Interviewer: An isoleucine on one of the target's helices offers a branched, oily side chain close to several acidic ones. The protein is a DUF2059 domain-containing protein from Vibrio, possibly just one domain of it, and the binder is a 64-residue minibinder.

The target sequence is: MKRLKIASMAVALSVASMAHAELMTQDQLNSLFQDASTSPAALVEKFSQYPAADNLVPFLKETAKQRNEILPQVITHAFIKYPEHIDLIVQTARELGLSNQDITIAAIEAGIDPTIIAEATAAGIEAVAETPVPNAPTKKDPISAN

The starting binder is: SPEAQLLQAIADEMFARHLEQEKRGIVRRLRREGKLKLARKARRMLKEAIKKFKRRVAARRAAQ

Modelled complex:
């Protein structure tokens, strides 16, 4: 029992040590989606063999491309597996067409504090404080281009 | 700067209103979909998130 736990930690440490600088090939991405009946949870578990920092975005994009209908559930499991990558997951999900409601519901299912998600999805609201919108056009454009 | 603090206060109020609207919309959607247990969880978690945000804003302003 204790020796199995030690061996499991050693395997995990080895994978983490090798995580940097390795992007999945397209063939490796395709292999995750070979079986169309793979559940969203199992898909994320299969993906977890690869370094998440470099590959989480390509994995989510490939999910949207090959199995778009399960993308919300894959997002939920990505939140569970990779809480250290919440901001990246939210940004990617928005780029892939998930609404803020979809993302917040997925985060609630994953047990993630919705304040974190709301802050990540409300970047446009916070940007209002930094980006005043003048009515007049800018006067800095030169009439003659140099 | 006073101008930056004013703009932040406006953004904080807009964000709190956004959270309230999102809570209402999510709860209504989940109820319509028959997901009543998840709707109660969503309402509880979003209500607590709004309270946490307002405390954080109040603490920030007290420190200014």
């Amino acid at each position: 029992m204790k020796r199995l736990k030690i061996a499991s930690m050693a395997v995990a440490l080895s994978v983490a040590s090798m995580a940097h600088a390795e992007l999945m090939t397209q063939d490796q991405l395709n292999s995750l989606f070979q079986d169309a009946s793979t559940s969203p949870a199992a898909l994320v578990e299969k993906f977890s063999q690869y370094p998440a920092a470099d590959n989480l975005v390509p994995f989510l994009k490939e999910t949207a491309k090959q199995r778009n209908e399960i993308l919300p559930q894959v997002i939920t499991h990505a939140f569970i597996k990779y809480p250290e990558h919440i901001d990246l997951i939210v940004q990617t999900a928005r780029e892939l067409g998930l609404s803020n409601q979809d993302i917040t519901i997925a985060a609630i299912e994953a047990g993630i504090d919705p304040t974190i998600i709301a802050e990540a999805t409300a970047a446009g609201i916070e940007a209002v404080a930094e980006t005043p919108v003048p009515n007049a056009p800018t006067k800095k454009d030169p009439i003659s281009a140099n | 700067s006073p101008e930056a603090q004013l703009l932040q206060a406006i953004a904080d109020e807009m964000f709190a209103r956004h959270l309230e609207q999102e809570k209402r919309g999510i709860v209504r959607r989940l109820r319509r979909e028959g997901k009543l247990k998840l709707a109660r969880k969503a309402r509880r978690m979003l209500k607590e998130a709004i309270k946490k945000f307002k405390r954080r804003v109040a603490a920030r302003r007290a420190a200014q």

How do they meet?

Designer: That isoleucine is Ile108, and it faces the binder's second helix, while the first reaches from Gln101 to Ile125. Residues numbered above 64 are the target's, and all substitutions are in the binder. Every structure and outcome here comes from computation, not experiment.

Interviewer: Give a verdict on Phe15→Tyr + Glu22→Ala + Arg29→Glu: tighter, looser or the same?

Designer: Much looser, by prediction. In the first helix, Tyr15 adds contact with Ile125, and Ala22 gives up only a glancing touch. Arg29, though, had a hydrogen bond to Gln101 and a salt bridge to Asp102, and glutamate loses both. An acid near Asp102 is the likeliest culprit, although it isn't tested alone.

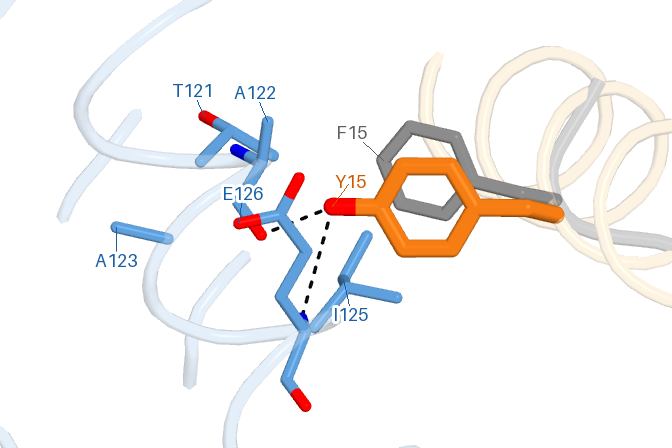
Phe15→Tyr near target Ala122 and Ile125, with the old binder overlaid on the new pose; the old side chain is gray, the new one orange and target residues blue. These views use one predicted model apiece and draw its polar contacts as dashes; the text follows the consensus of the predictions, so the two can differ.

Interviewer: What is the expected outcome of Leu38→Phe?

Designer: Likely far weaker than the start. This second-helix leucine rests against Glu109. The ring reaches Ile108 too, but the binder moves, losing the His18 contact with Ile125, the Leu30 contact with Ile105 and the Lys41 hydrogen bond to the Ile108 backbone. The extra bulk seems to unseat it.

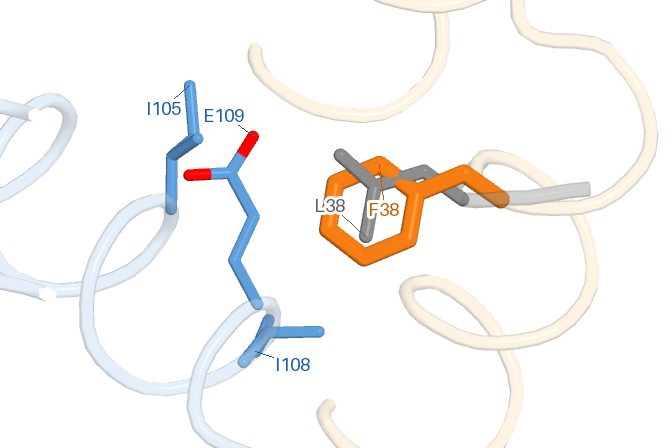
Leu38→Phe by target Ile105, Ile108 and Glu109, with the old binder overlaid on the new pose.

Interviewer: Might Leu30→Tyr + Arg56→Lys bind more poorly?

Designer: Yes, much poorer binding is expected. Lys56 keeps the salt bridge to Glu119. Tyr30 trades hydrophobic contact with Ile105 for a hydrogen bond to Glu109, while Leu38 lets go of Glu109 and Lys41 of Ile108. That looks like a bad exchange.

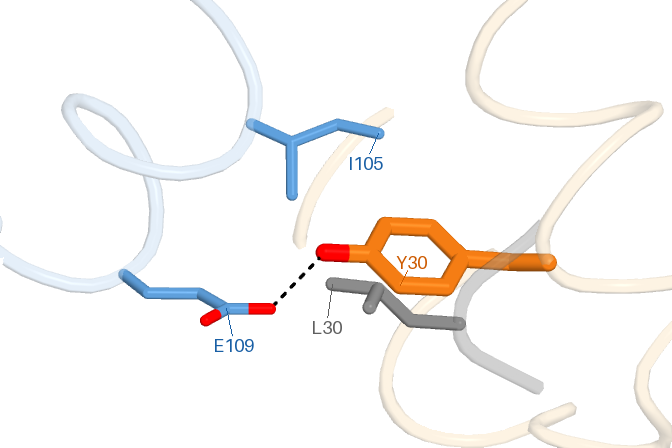
Leu30→Tyr beside target Ile105 and Glu109.

Interviewer: Does Glu20→Arg + Arg40→Lys raise, lower or preserve binding?

Designer: It raises predicted binding, and this mutant becomes the working design. The binder settles differently, but neither position holds on to the target before or after, so the contacts don't explain the gain. Added positive charge might suit this acidic surface.

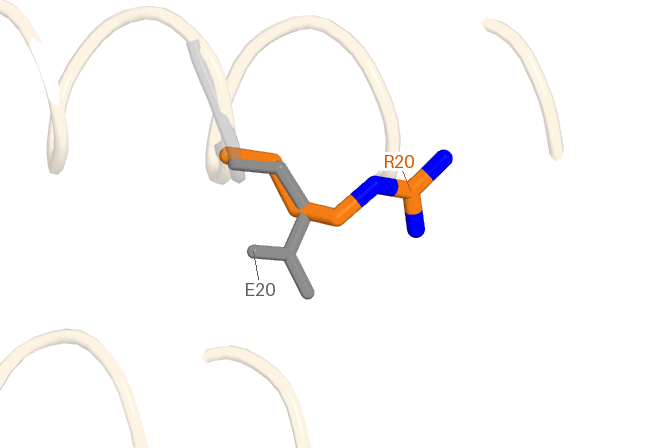
Glu20→Arg, with the old binder overlaid on the new pose and no target residue close enough to draw.

Interviewer: Does Leu46→Phe make the association less stable?

Designer: No, it is predicted to become more stable, so Phe46 carries forward. Leucine here in the second helix touches Ile108 and Pro114; the ring keeps both and reaches Thr104. As the binder adjusts, Phe15 meets Thr115 and Met45 meets Ile112. The larger side chain apparently fills spare room over a mostly nonpolar patch.

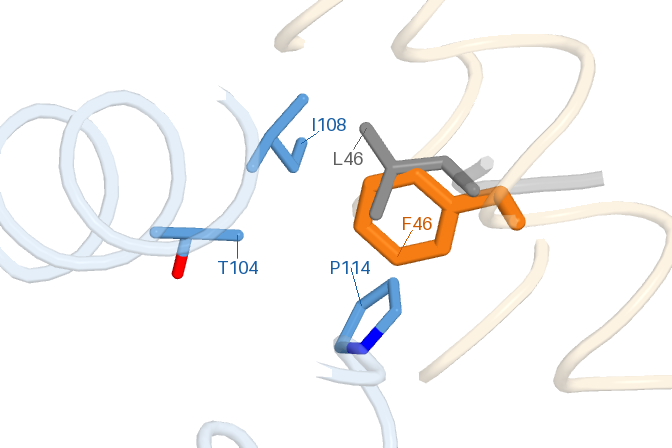
Leu46→Phe among target Thr104, Ile108 and Pro114.

Interviewer: Your verdict on Ala11→Val + Arg56→Tyr?

Designer: About the same predicted binding, and the working design stays. Position 11 is off the interface either way. Tyr56 forfeits the salt bridge to Glu119, which suggests that this pairing contributes little.

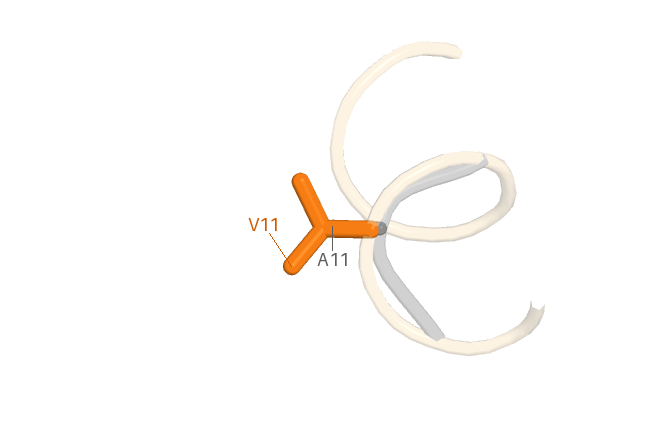
Ala11→Val, with the old binder overlaid on the new pose and no target residue within drawing range.

Interviewer: How should Leu19→Gly + Glu22→Asp compare with the working design?

Designer: Likely much impaired. Glycine removes Leu19's contact with Thr115, and Asp22 no longer brushes Thr104. The binder repositions, moving Phe15 from Glu119 to Pro114 and bringing Asp12 close to the like-charged Glu119. Lost packing, charge repulsion and a floppier first helix could all contribute.

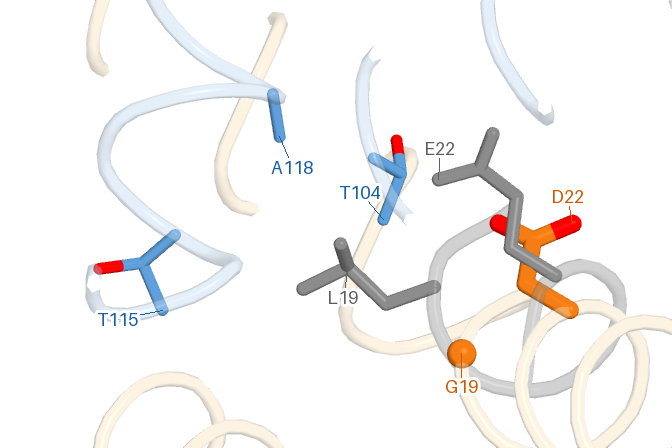
Leu19→Gly + Glu22→Asp opposite target Thr104, Thr115 and Ala118.

Interviewer: Would you expect Ile26→Glu to bind more poorly?

Designer: Yes, far more poorly, and the prediction cannot place the binder with confidence. Ile26 nestles from the first helix against Gln101, Thr104 and Ile105. Glutamate would presumably bury a charge against nonpolar surface, with Asp102 nearby.

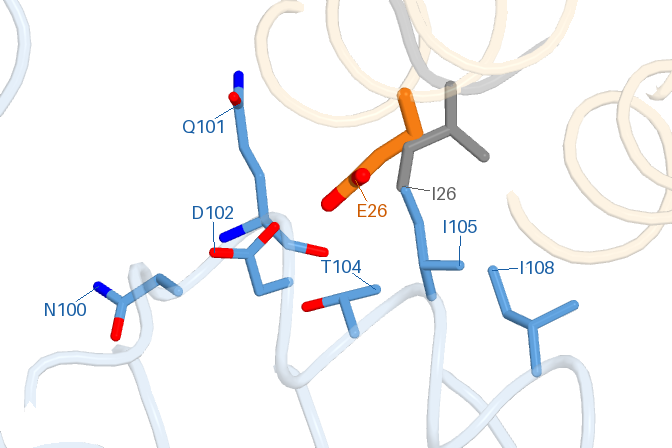
Ile26→Glu near target Gln101, Asp102, Thr104 and Ile105.

Interviewer: Which way does Met14→Gln + Glu22→Tyr + Arg60→Phe move binding?

Designer: It lowers it in the model. Positions 14 and 60 stay clear of the target. Where glutamate only grazed Thr104, Tyr22 lies against Thr104 and Asn100, hydrogen bonding to the former and to the latter's backbone. But the binder shifts, parting Ala49 from Pro114 and Arg56 from Glu119. New hydrogen bonds don't guarantee a better overall fit.

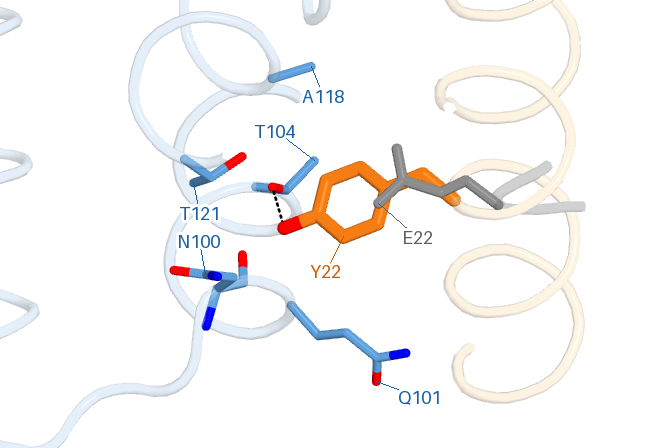
Glu22→Tyr near target Asn100, Gln101 and Thr104.

Interviewer: Does Lys52→Arg + Arg60→Tyr destabilize the complex?

Designer: No, computed stability is about the same, and neither is kept. Arg52 preserves the second helix's salt bridge to Asp113 and adds a hydrogen bond to Thr115, while Tyr60 finds no partner. Ala49 again leaves Pro114 and Arg56 leaves Glu119, so gains and losses may cancel. Those losses alone therefore hardly explain the previous mutant.

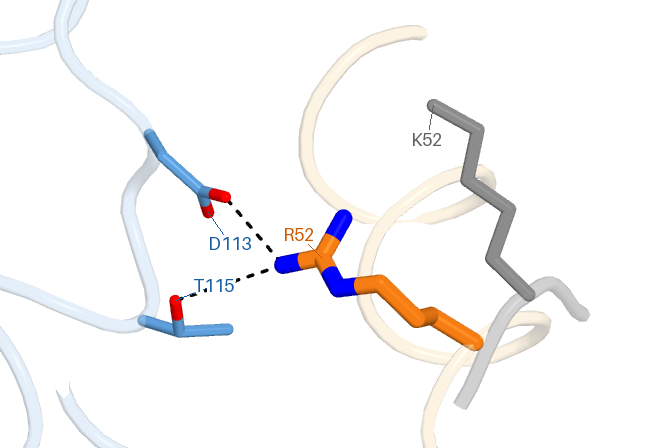
Lys52→Arg by target Asp113 and Thr115, with the old binder overlaid on the new pose.

Interviewer: Tighter, looser or the same for Leu38→Tyr + Ala49→His?

Designer: Predicted to be much looser. Tyr38 reaches Ile108 as phenylalanine did, and His49 swaps alanine's contact with Pro114 for hydrogen bonds to Thr115 and Glu119. Although Lys35 gains a salt bridge to Glu109, Phe15 slips off Thr115 and Ala118, and Lys41 no longer lies against Ile108. Either enlarged side chain could be displacing the binder.

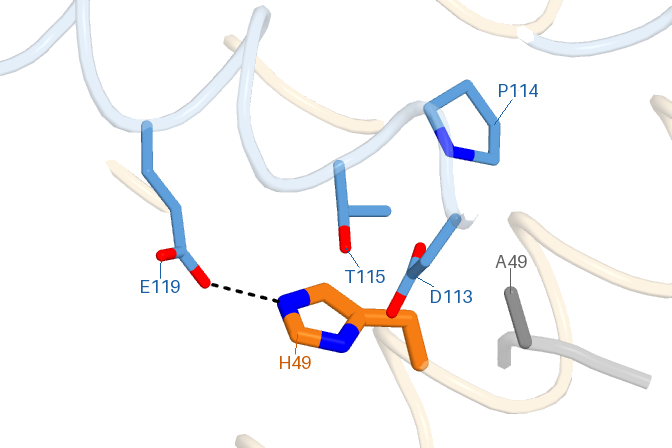
Ala49→His near target Pro114, Thr115 and Glu119.

Interviewer: What do you expect from Leu30→Phe + Leu38→Phe + Phe53→Tyr?

Designer: Likely far weaker binding than the working design. Phe30 spreads from Ile105 onto Ile108 and Glu109, Phe38 stays at Glu109, and position 53 remains unengaged. Lys41 loses its contact with Ile108 and its hydrogen bond to the Glu109 backbone. Each mutant with a ring at 30 or 38 has loosened Lys41's hold, which suggests crowding.

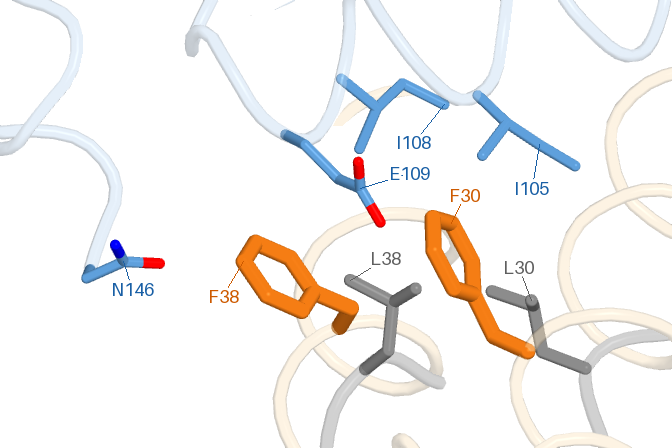
Leu30→Phe + Leu38→Phe around target Ile105, Ile108 and Glu109.

Interviewer: Might Arg29→His + Ala42→Met weaken binding?

Designer: Yes, weaker binding is expected. The shorter, mostly neutral histidine still touches Gln101 but loses the hydrogen bond, the Asp102 salt bridge and the Ile105 contact. Met42 extends beyond Ile108 to Ile105, while neighboring Lys41 loses its grip on Ile108 and Glu109. Either substitution could be responsible.

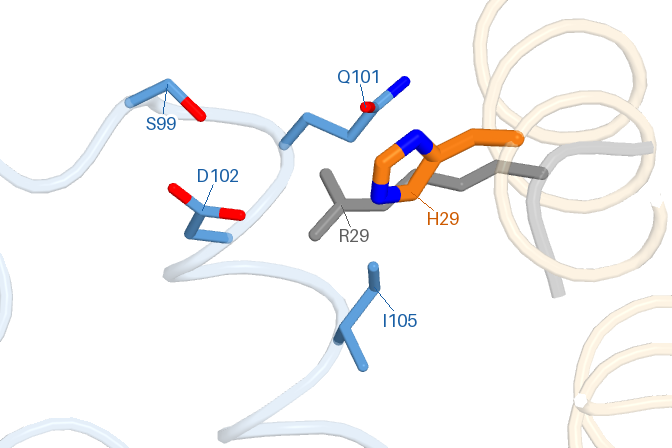
Arg29→His near target Gln101, Asp102 and Ile105.

Interviewer: Is binding raised, lowered or preserved by Arg29→Met + Lys52→Phe?

Designer: Sharply lowered, by prediction, with no reliable binding arrangement emerging. Uncharged side chains replace the partners of both Asp102 and Asp113. Methionine resembles arginine's hydrocarbon stem but lacks its charged tip. I can't divide the blame, though every mutant that replaces Arg29 has fared worse.

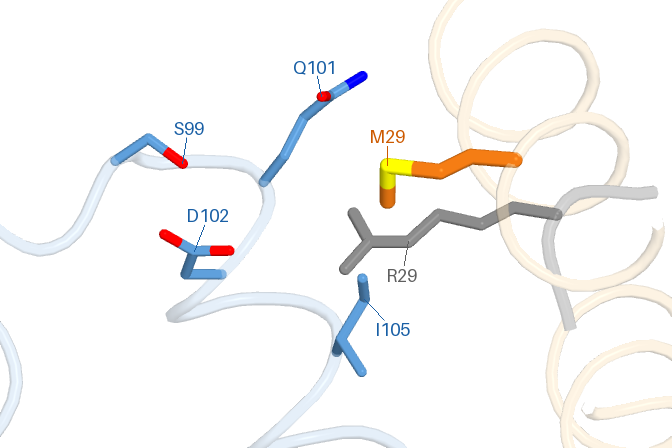
Arg29→Met beside target Gln101, Asp102 and Ile105.

Interviewer: Does Phe15→Ile + Lys52→Arg + Arg56→Glu make the association less stable?

Designer: Yes, it is modelled as less stable. Phe15 covers Thr115, Ala118 and Glu119, whereas the smaller isoleucine meets only Ala122. Arg52 keeps the Asp113 bridge, and Glu56 loses the one to Glu119. Since that bridge seemed dispensable earlier, I suspect the missing ring or the added negative charge.

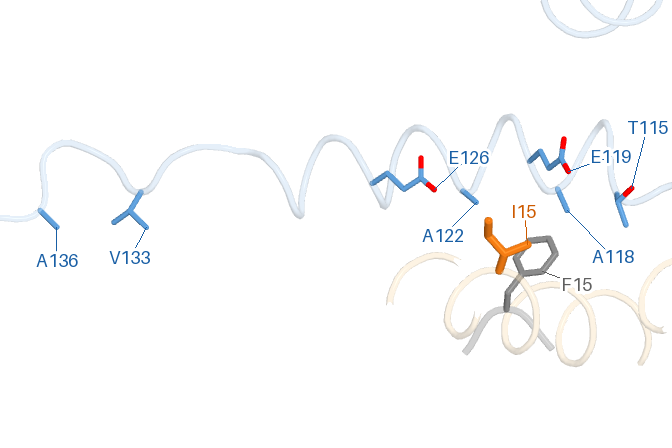
Phe15→Ile near target Thr115, Ala118, Glu119 and Ala122.

Interviewer: And the verdict on Gln21→Arg?

Designer: About the same in the prediction, so it isn't adopted. The binder moves, but neither side chain at this first-helix position engages the target. Extra positive charge evidently doesn't help everywhere.

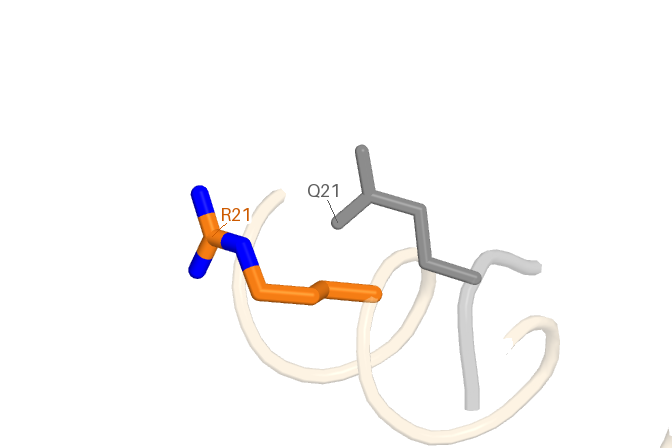
Gln21→Arg, with no target residue near enough to draw.

Interviewer: What is the expected outcome of Leu6→Phe + Glu22→Ser + Ala49→Gly?

Designer: Likely improved, and the working design takes all three. Position 6 stays off the interface, and Ser22 drops a faint contact with Thr104. Gly49 leaves Pro114 and only skims Asp113 and Thr115, while Phe15 loses Thr115. These contacts offer no clear explanation. Shedding an acid or making room at 49 might help, but neither is isolated.

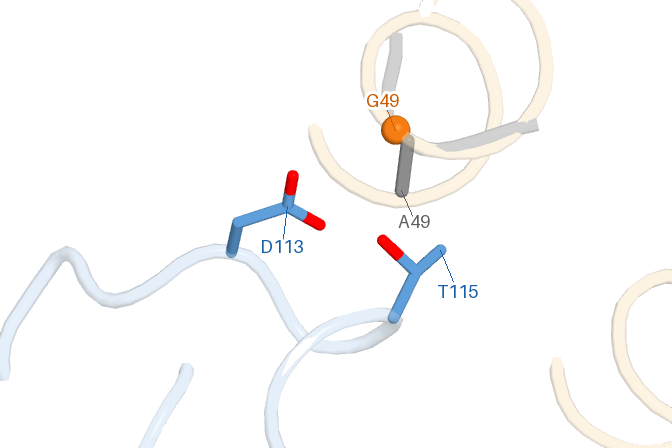
Ala49→Gly by target Asp113 and Thr115, with the old binder overlaid on the new pose.

Interviewer: Might Leu19→Arg + Lys41→Arg bind more poorly?

Designer: Yes, poorer binding is expected. Arg19 keeps Thr115 and adds a salt bridge to Glu119. But Lys41 had hydrogen bonds to the backbones of Ile108 and Glu109, and arginine merely grazes that spot. Phe46 also moves from Ile108 to Thr115, and Phe15 leaves Ala118 and Glu119. Lysine's compact tip may fit the end of that target helix better, though Arg19 could share the blame.

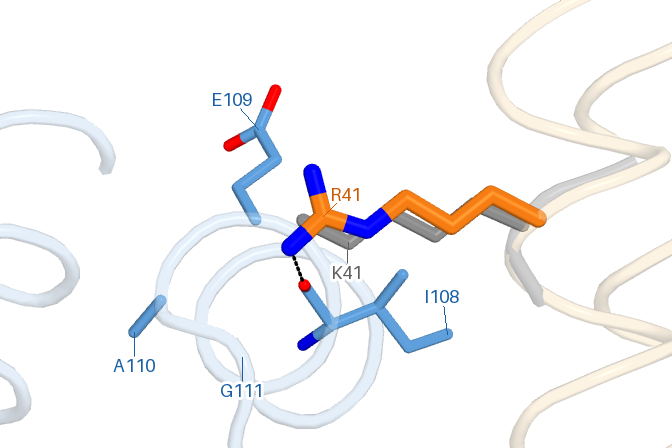
Lys41→Arg near target Ile108, Glu109 and Gly111.

Interviewer: Which design comes out best overall?

Designer: The one with Leu6→Phe + Glu20→Arg + Glu22→Ser + Arg40→Lys + Leu46→Phe + Ala49→Gly. It is predicted to bind far better than the start, with a confidently modelled interface.

Its sequence is: SPEAQFLQAIADEMFARHLRQSKRGIVRRLRREGKLKLAKKARRMFKEGIKKFKRRVAARRAAQ

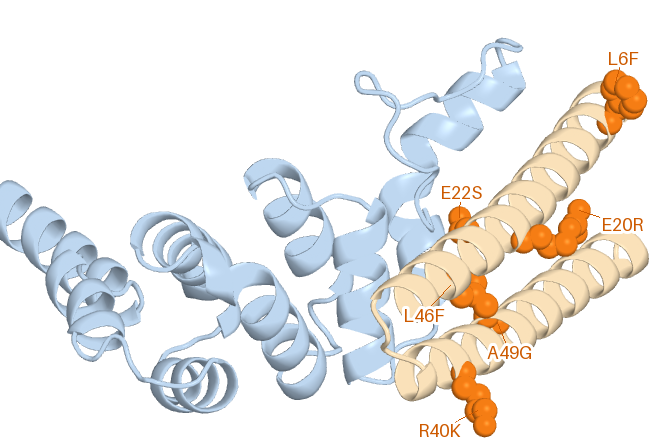
The whole final complex, with the target pale blue, the binder pale orange and side chains that differ from the start as orange spheres.

Interviewer: So what does this target want from a binder?

Designer: The predictions favor a fitted hydrophobic core over target Thr104, Ile105, Ile108 and Pro114, supplied by binder Ile26, Leu30, Ala42, Met45 and Phe46, with Leu38 against Glu109. The ring at 46 is the only gain traceable to a single substitution. Along the first helix, they favor keeping Phe15 against Ala118, Glu119 and Ile125, and Leu19 against Thr115, while Met14 and His18 meet Val128 and Ile125.

Around that core, they favor Arg29 for Gln101 and Asp102, and Lys41 for the backbone of Ile108 and Glu109, although both are only changed alongside other positions. Arg56's bridge to Glu119 looks optional, and the best design has small residues at 22 and 49.

The clearest things to avoid are an acid at 26 and a ring at 38. With less certainty, the predictions also disfavor rings at 30, glycine at 19, replacing Arg29, and new hydrogen bonds or salt bridges that come at the cost of the existing fit.